The target is a DUF2187 domain-containing protein from Exiguobacterium, possibly a single domain of it.

Target sequence, whose residues are cited without a prefix: MGVSEEFLVGDIVKSTREGWVAEVTAVLTNTVIGDVSIMEEFQQLGLEFEKQVLLKSELELIERAS

Starting antibody Fv, with heavy (H:) and light (L:) chains each numbered sequentially: VH: QVQLQESGPGLVKPSETLSLTCTVSGGPIRSGFFNWGWIRQPPGKGLEWIGSINRSGSTNYNPSLKSRVTISVDTSKNQFSLKMNSMTAADTAVYYCARLQRLFSYDSDSDPSTYIDYWGQGTLVTVSS VL: QSALTQPPSVSGAPGQRVAISCTGSSANIGAGNPVHWYQQLPRTAPKLLIYGNDKRPSGVPDRFSGSQSGTSASLVITGLQPEDEADYFCQSTDSSTGAVVFGTGTKVTVL

Here is the predicted structure of the unmutated complex.
């Protein structure tokens, strides 16, 4: 459960709504920008640098950047 | 195009420490998409996993080698390194560095699988007097 | 220890089909961990051939295919060509340690 967590650029997060795994590239007030091309399913579609807007309230931290 | 290049001595005396460095070009080590690993292959034999390191310095070692292995990373030089203590003739092998692609998926429960998408060319290390 | 067992060698004539088995256990392939395959041409570094059980990276011909069932995996080469003469290694992950586990290796000979 990532609710109320402070997220950092470079963190790896999982969206509970979409089930996406992403690397955070920017942190905004209520959202982050996440690169979901880390996921096999997006790589197999040939998508590179697939960035999505993700609500912080729906994120779980998988791996801290530092 | 990512390239990995091993460097270090080709000859090590018994009981001494092997020190190898892998220089990565064509992409940054600090990316969260990859881990960085070492594998060895004795001449005419199979592949043996040594261990890996992530961008933050967290390691995962082959349990049978863990007591004598240290892997480190220097993101500012875009390099990672292997030290292996107490070398013996049984450690004579070609040593490869590798980029590990992390495999995230809808079906992965936060434990990404890894595979090697780029190998270095390999460097022969001989342990001899 | 070798955790994944492969036949030491297989052979076929040009144009034939060969299959390489990779047998693991409930601690690796049987735990649902994917299997990857590497081709090692003589005197060269290994190269990725198949990842995630059955996926081909760009540049790998469709005559190479992989599959997984239960505690085992298989690499199939159809339309065997002389350049396919190489060593082939499977790889998975041990669920208890997180360590990479390689297969024992299979030499493919083209007759």

All structures and binding changes described here are computational predictions, not experimental observations.

## Trial 1: H:S110Y

H:S110, in CDR-H3, has no stable contact with the target. Once H:S110Y is introduced, the antibody is predicted to become a weaker binder. The variant cannot be placed reliably, so contacts offer no explanation, and the starting design remains the template, the best design so far.

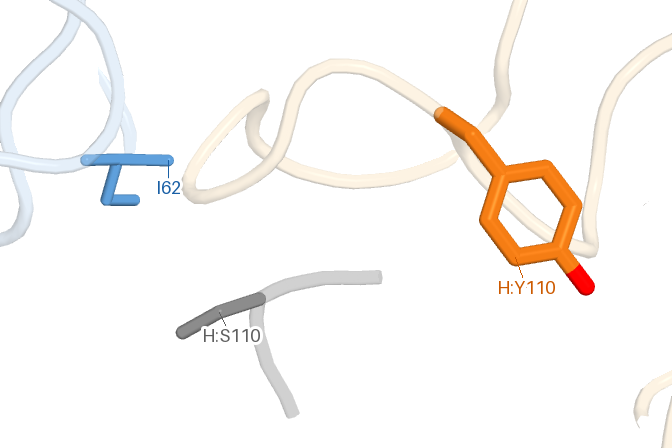
H:S110Y overlaid on the template's pose near I62, with the old side chain gray, the new one orange and target residues blue. Dashes in these pictures mark polar contacts in a single prediction; the text follows the consensus of the predictions, so the two can differ.

## Trial 2: H:F33K and H:F104W

H:F33, in CDR-H1, lies against E23, S37 and I38. H:F104, in CDR-H3, contacts I12, V21, I38 and M39 and forms a main-chain hydrogen bond with E40. Modeling suggests that, upon both replacements, the binder gains affinity, and this variant becomes the template.

H:K33 forms a salt bridge with D35 while still touching I38. H:W104 covers I12, V21 and I38 and bonds main chain to main chain with both I38 and E40. Charge pairing and a larger ring on hydrophobic strand residues may together outweigh the hydrogen bonds lost from H:S56 and H:S105.

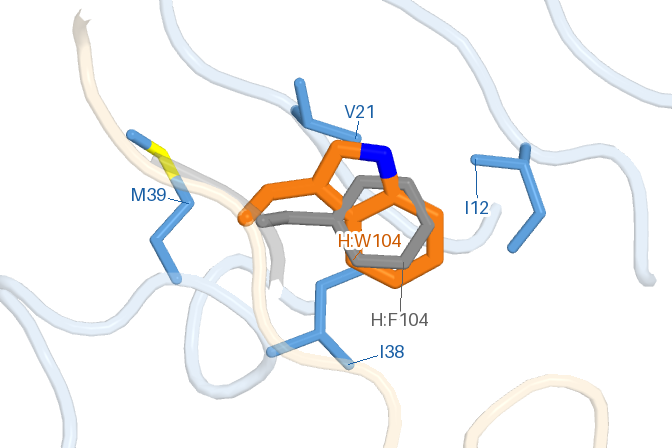
H:F104W with I12, V21, I38 and M39.

## Trial 3: H:Y106W

H:Y106, in CDR-H3, rests against G19, W20, M39 and E41, hydrogen-bonding to W20 and, through its backbone, to E41. Following H:Y106W, the target is expected to be bound less well than by the template, which is kept. No dependable pose emerges; the indole may be too large for a site that accommodates a single ring.

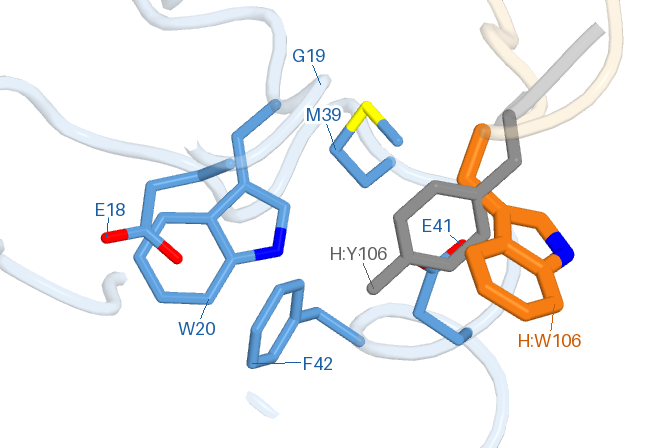
H:Y106W with G19, W20, M39 and E41.

## Trial 4: H:Y115R

H:Y115, in CDR-H3, only grazes Q43. Provided H:Y115R is present, the binder's predicted hold on the target tightens greatly, and the replacement enters the template.

H:R115 hydrogen-bonds to Q43 and H:L103 gains contact with I38, although L:K55 loses its salt bridge with E40. Arginine's reach and positive charge plausibly suit this acidic neighborhood, but the contacts hardly account for so large a gain.

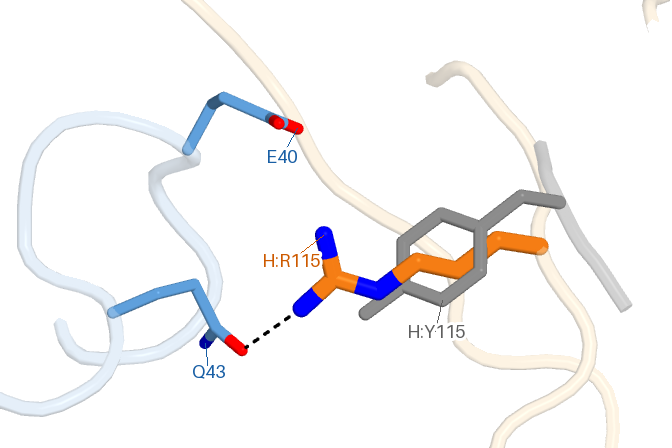
H:Y115R with E40 and Q43.

## Trial 5: H:R55N

H:R55, in CDR-H2, forms salt bridges with E23 and E63 and a hydrogen bond to the G10 backbone. With H:R55N introduced, the antibody becomes a far weaker binder in the model, and the template stands. The complex is too uncertain to interpret, but short, neutral asparagine presumably cannot link the two glutamates.

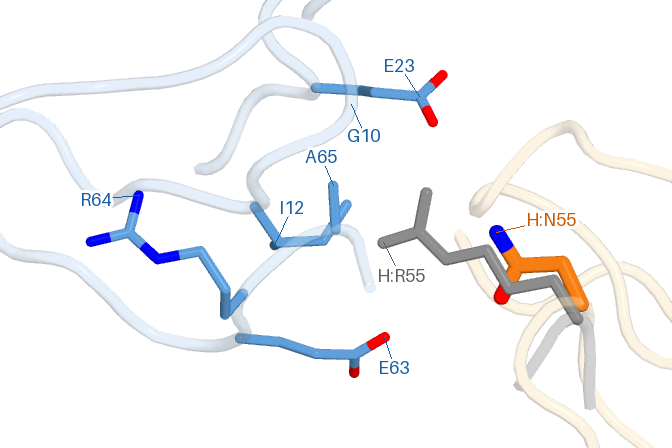
H:R55N overlaid on the template's pose near G10, E23 and E63.

## Trial 6: H:R55H and L:Y51K

Here the arginine between E23 and E63 is replaced together with L:Y51, a framework residue hydrogen-bonded to Q44. Modeling suggests that, upon H:R55H and L:Y51K, the binder loses much of its affinity, so neither is retained. No reliable pose separates their effects, although histidine, shorter than arginine and mostly uncharged, probably forfeits the salt bridges.

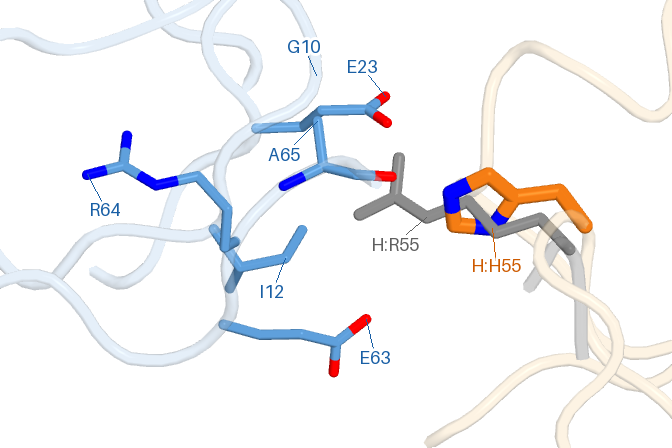
H:R55H overlaid on the template's pose near G10, E23 and E63.

## Trial 7: H:S110P and L:Y51S

In the template, H:S110 brushes I62 and L:Y51 bonds to Q44. Following H:S110P and L:Y51S, the target is predicted to be bound about as well as before, and the template is unchanged. Neither new residue makes a lasting contact, suggesting that the tyrosine's hydrogen bond is dispensable.

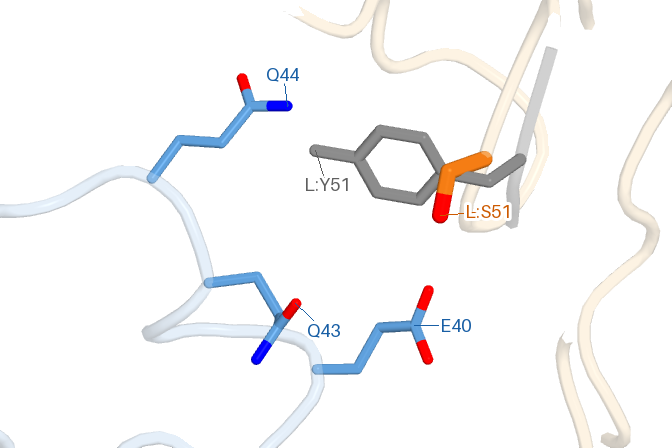
L:Y51S with E40, Q43 and Q44.

## Trial 8: H:D109S and L:Y51K

H:D109, in CDR-H3, has no persistent target contact, while L:Y51 retains its bond to Q44. Provided H:D109S and L:Y51K are present, the binder's computed hold tightens, and both are carried forward.

H:S109 lies against K14 and hydrogen-bonds to it, L:K51 rests on Q44, and H:L103 leaves I38. Both replacements make the binder more positive, which may suit an acidic target, but neither can be credited alone. The tolerance of L:K51 here points to H:R55H as the likelier cause of the loss in trial 6.

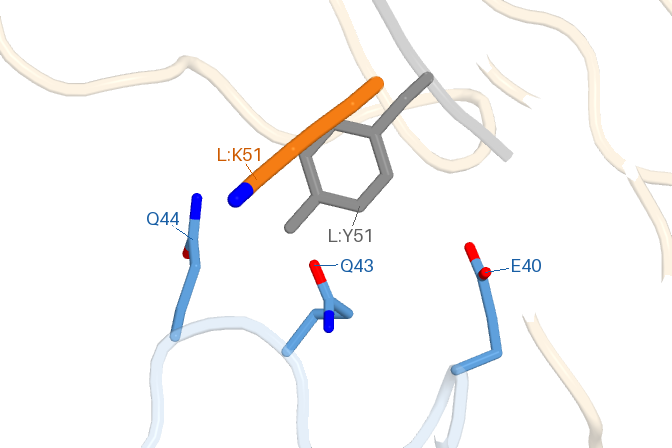
L:Y51K with E40, Q43 and Q44.

## Trial 9: H:R55L and L:K51R

H:R55 engages G10, E23 and E63, and L:K51 contacts Q44. Once H:R55L and L:K51R are introduced, the antibody is predicted to bind more weakly, and the template is kept.

H:L55 touches A65 and bonds through its backbone to S66. L:R51 gains hydrogen bonds to Q43 and a salt bridge with E48, while H:R115 loses its bond to Q43. H:S31 and H:N54 bond to E23 and E63, respectively, but these neutral partners probably cannot substitute for H:R55.

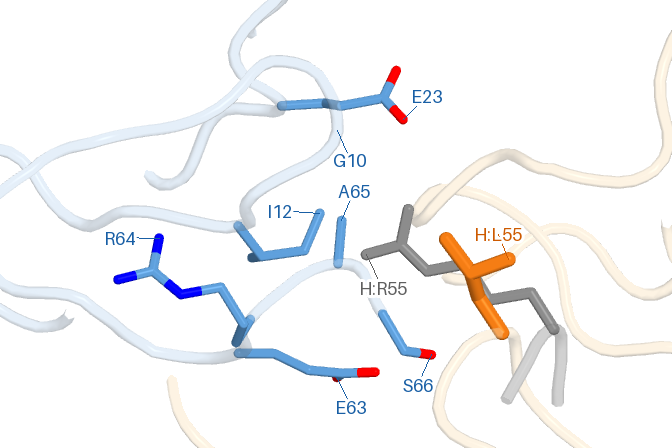
H:R55L with E23, E63, A65 and S66.

## Trial 10: H:S31D and H:L103I

H:S31, in CDR-H1, is marginally in contact with E23, and H:L103, in CDR-H3, lies against E40 and Q43. Modeling suggests that the binder loses affinity upon H:S31D and H:L103I, so both are discarded.

H:D31 brings a negative charge close to E23, and H:I103 keeps E40 but loses Q43. Repulsion, reduced packing or both may be responsible, despite new salt bridges from H:K33 to E23 and H:R115 to E40.

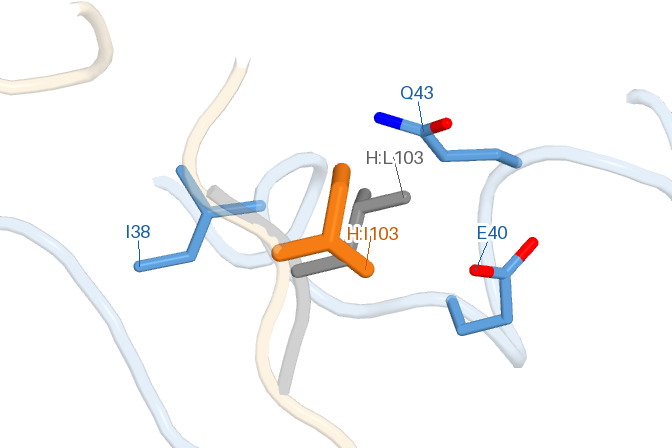
H:L103I with I38, E40 and Q43.

## Trial 11: H:W104F

H:W104 covers I12, V21 and I38, and this replacement restores the starting phenylalanine. Following H:W104F, the target is expected to be bound less well than by the template, so tryptophan stays.

H:F104 preserves the main-chain bonds to I38 and E40 but no longer reaches I12, and L:K51 and L:R56 lose contact with Q44. This isolated reversal supports a contribution from tryptophan in trial 2, probably through fuller coverage of the hydrophobic patch.

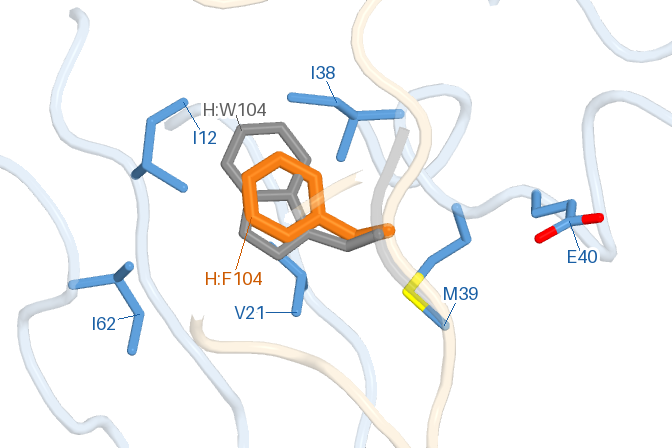
H:W104F with I12, V21, I38 and E40.

## Trial 12: H:R102K and L:G52A

H:R102, in CDR-H3, forms a salt bridge with E63, and L:G52, in CDR-L2, grazes E40. Provided H:R102K and L:G52A are present, the binder's modelled hold loosens, and the template stands.

H:K102 preserves the salt bridge, and L:A52 brushes Q44, which loses its contacts with L:K51 and L:R56. The added methyl may disturb the light chain's fit, or lysine may pair less effectively with E63; the trial cannot distinguish these.

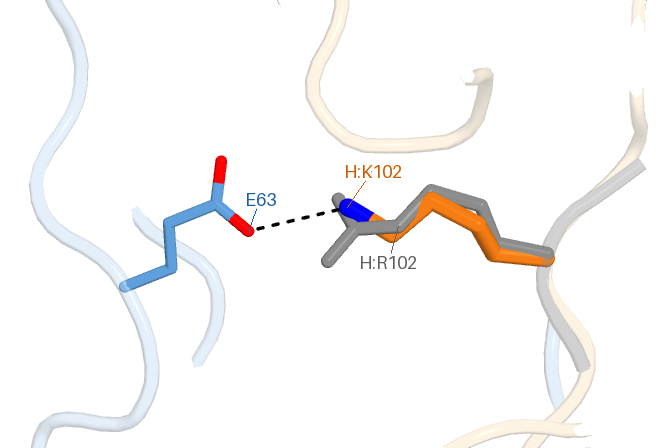
H:R102K with E63.

## Trial 13: H:Y106F

H:Y106 sits among G19, W20, M39 and E41, with a hydrogen bond to W20. Once H:Y106F is introduced, the antibody is predicted to be neither a tighter nor a weaker binder, and the template keeps tyrosine.

H:F106 retains the packing and the backbone bond to E41 but loses the bond to W20, while H:S31 and H:K33 gain contacts with E23. Taken with trial 3, this suggests that ring size matters more than the hydroxyl.

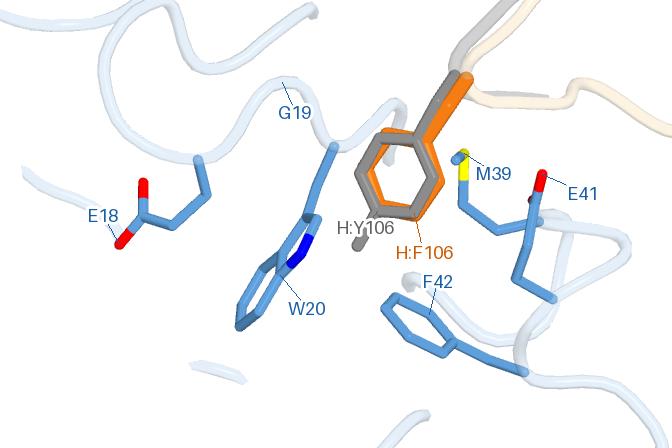
H:Y106F with G19, W20, M39 and E41.

## Trial 14: H:W104R and L:P57M

H:W104 occupies the patch formed by I12, V21 and I38, whereas L:P57, in CDR-L2, scarcely reaches Q44. Modeling suggests that, upon H:W104R and L:P57M, the binder's affinity falls sharply, and neither is adopted. No credible pose is obtained. Placing a charge on hydrophobic residues is the likelier cause, although L:P57M may contribute.

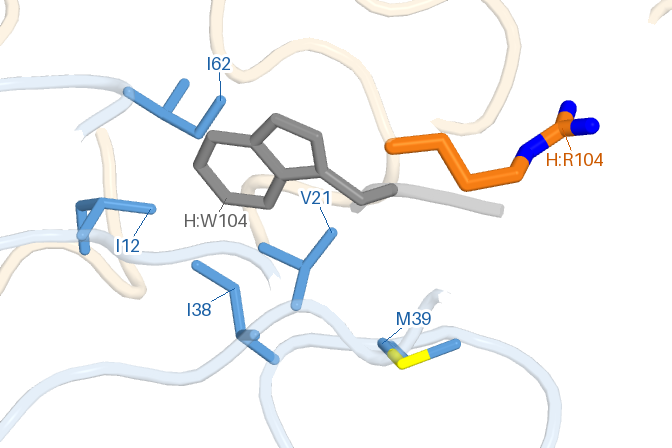
H:W104R with I12, V21, I38 and M39.

## Trial 15: H:R55E

This replacement reverses the charge of H:R55, the partner of E23 and E63. Following H:R55E, the target is predicted to be bound far worse than by the template, which is retained. The pose is unresolved, but a carboxylate between two glutamates would presumably turn attraction into repulsion.

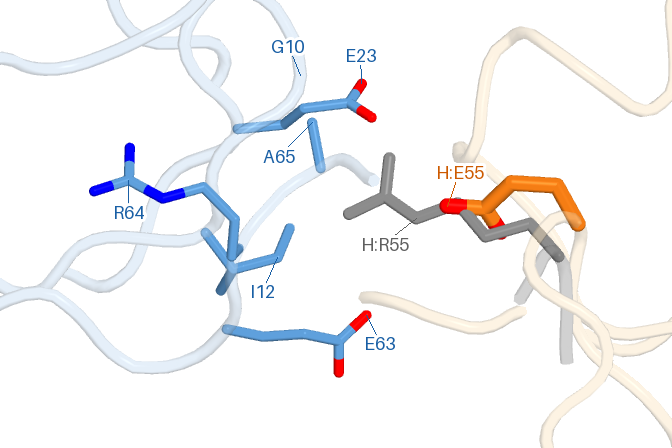
H:R55E overlaid on the template's pose near G10, E23 and E63.

## Trial 16: H:R55D and H:S109V

H:R55 links E23 and E63, and H:S109 hydrogen-bonds to K14. Provided H:R55D and H:S109V are present, the binder's predicted hold loosens greatly, leaving the template unchanged. The variant cannot be positioned with confidence. Valine lacks serine's hydroxyl, but by analogy with H:R55E, the aspartate alone could explain the loss.

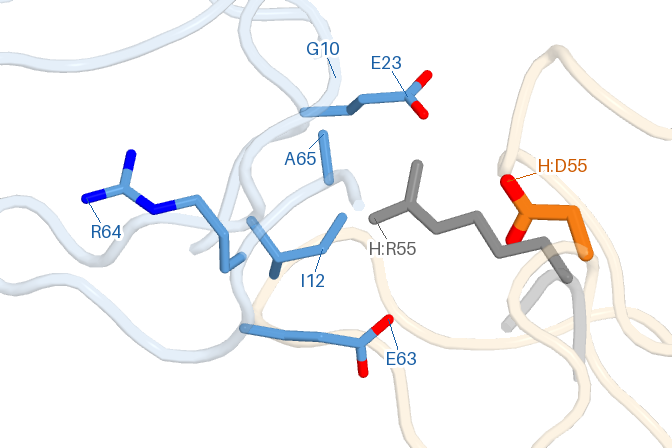
H:R55D overlaid on the template's pose near G10, E23 and E63.

## The resulting design

The best design comes from trial 8 and carries H:F33K, H:F104W, H:D109S, H:Y115R and L:Y51K. It is predicted to bind far better than the starting antibody, with moderate confidence in the modelled interface.

Final sequence: VH: QVQLQESGPGLVKPSETLSLTCTVSGGPIRSGKFNWGWIRQPPGKGLEWIGSINRSGSTNYNPSLKSRVTISVDTSKNQFSLKMNSMTAADTAVYYCARLQRLWSYDSSSDPSTRIDYWGQGTLVTVSS VL: QSALTQPPSVSGAPGQRVAISCTGSSANIGAGNPVHWYQQLPRTAPKLLIKGNDKRPSGVPDRFSGSQSGTSASLVITGLQPEDEADYFCQSTDSSTGAVVFGTGTKVTVL

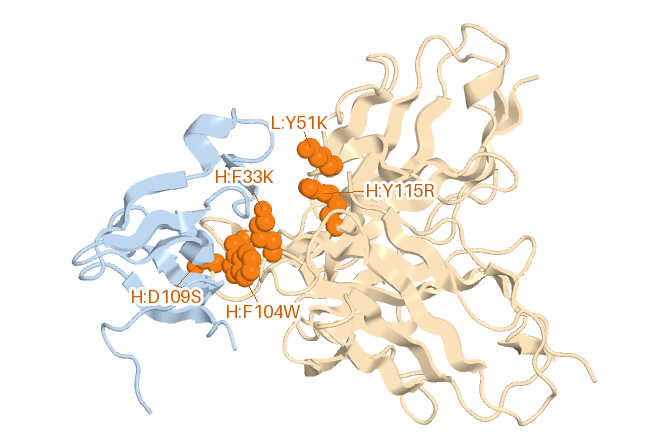
The final complex, with the target pale blue, the binder pale orange and side chains that differ from the start as orange spheres.

## What the target asks of a binder

The predictions favor aromatic packing flanked by positive charge. Tryptophan is preferred at H:104, covering I12, V21 and I38 while its main chain pairs with I38 and E40. At H:106, a single aromatic ring, tyrosine or phenylalanine, suits the site around G19, W20 and M39. Arginine is favored at H:55, between E23 and E63, where every variant lacking it fares worse, and at H:115, facing Q43.

On evidence from paired replacements only, the predictions also favor lysine at H:33 near D35, arginine at H:102 near E63, leucine at H:103 against E40 and Q43, serine at H:109 beside K14, and lysine at L:51 beside Q44. They disfavor acidic residues near E23 and E63, tryptophan at H:106, tyrosine at H:110 and, probably, a charged side chain on the hydrophobic patch beneath H:104.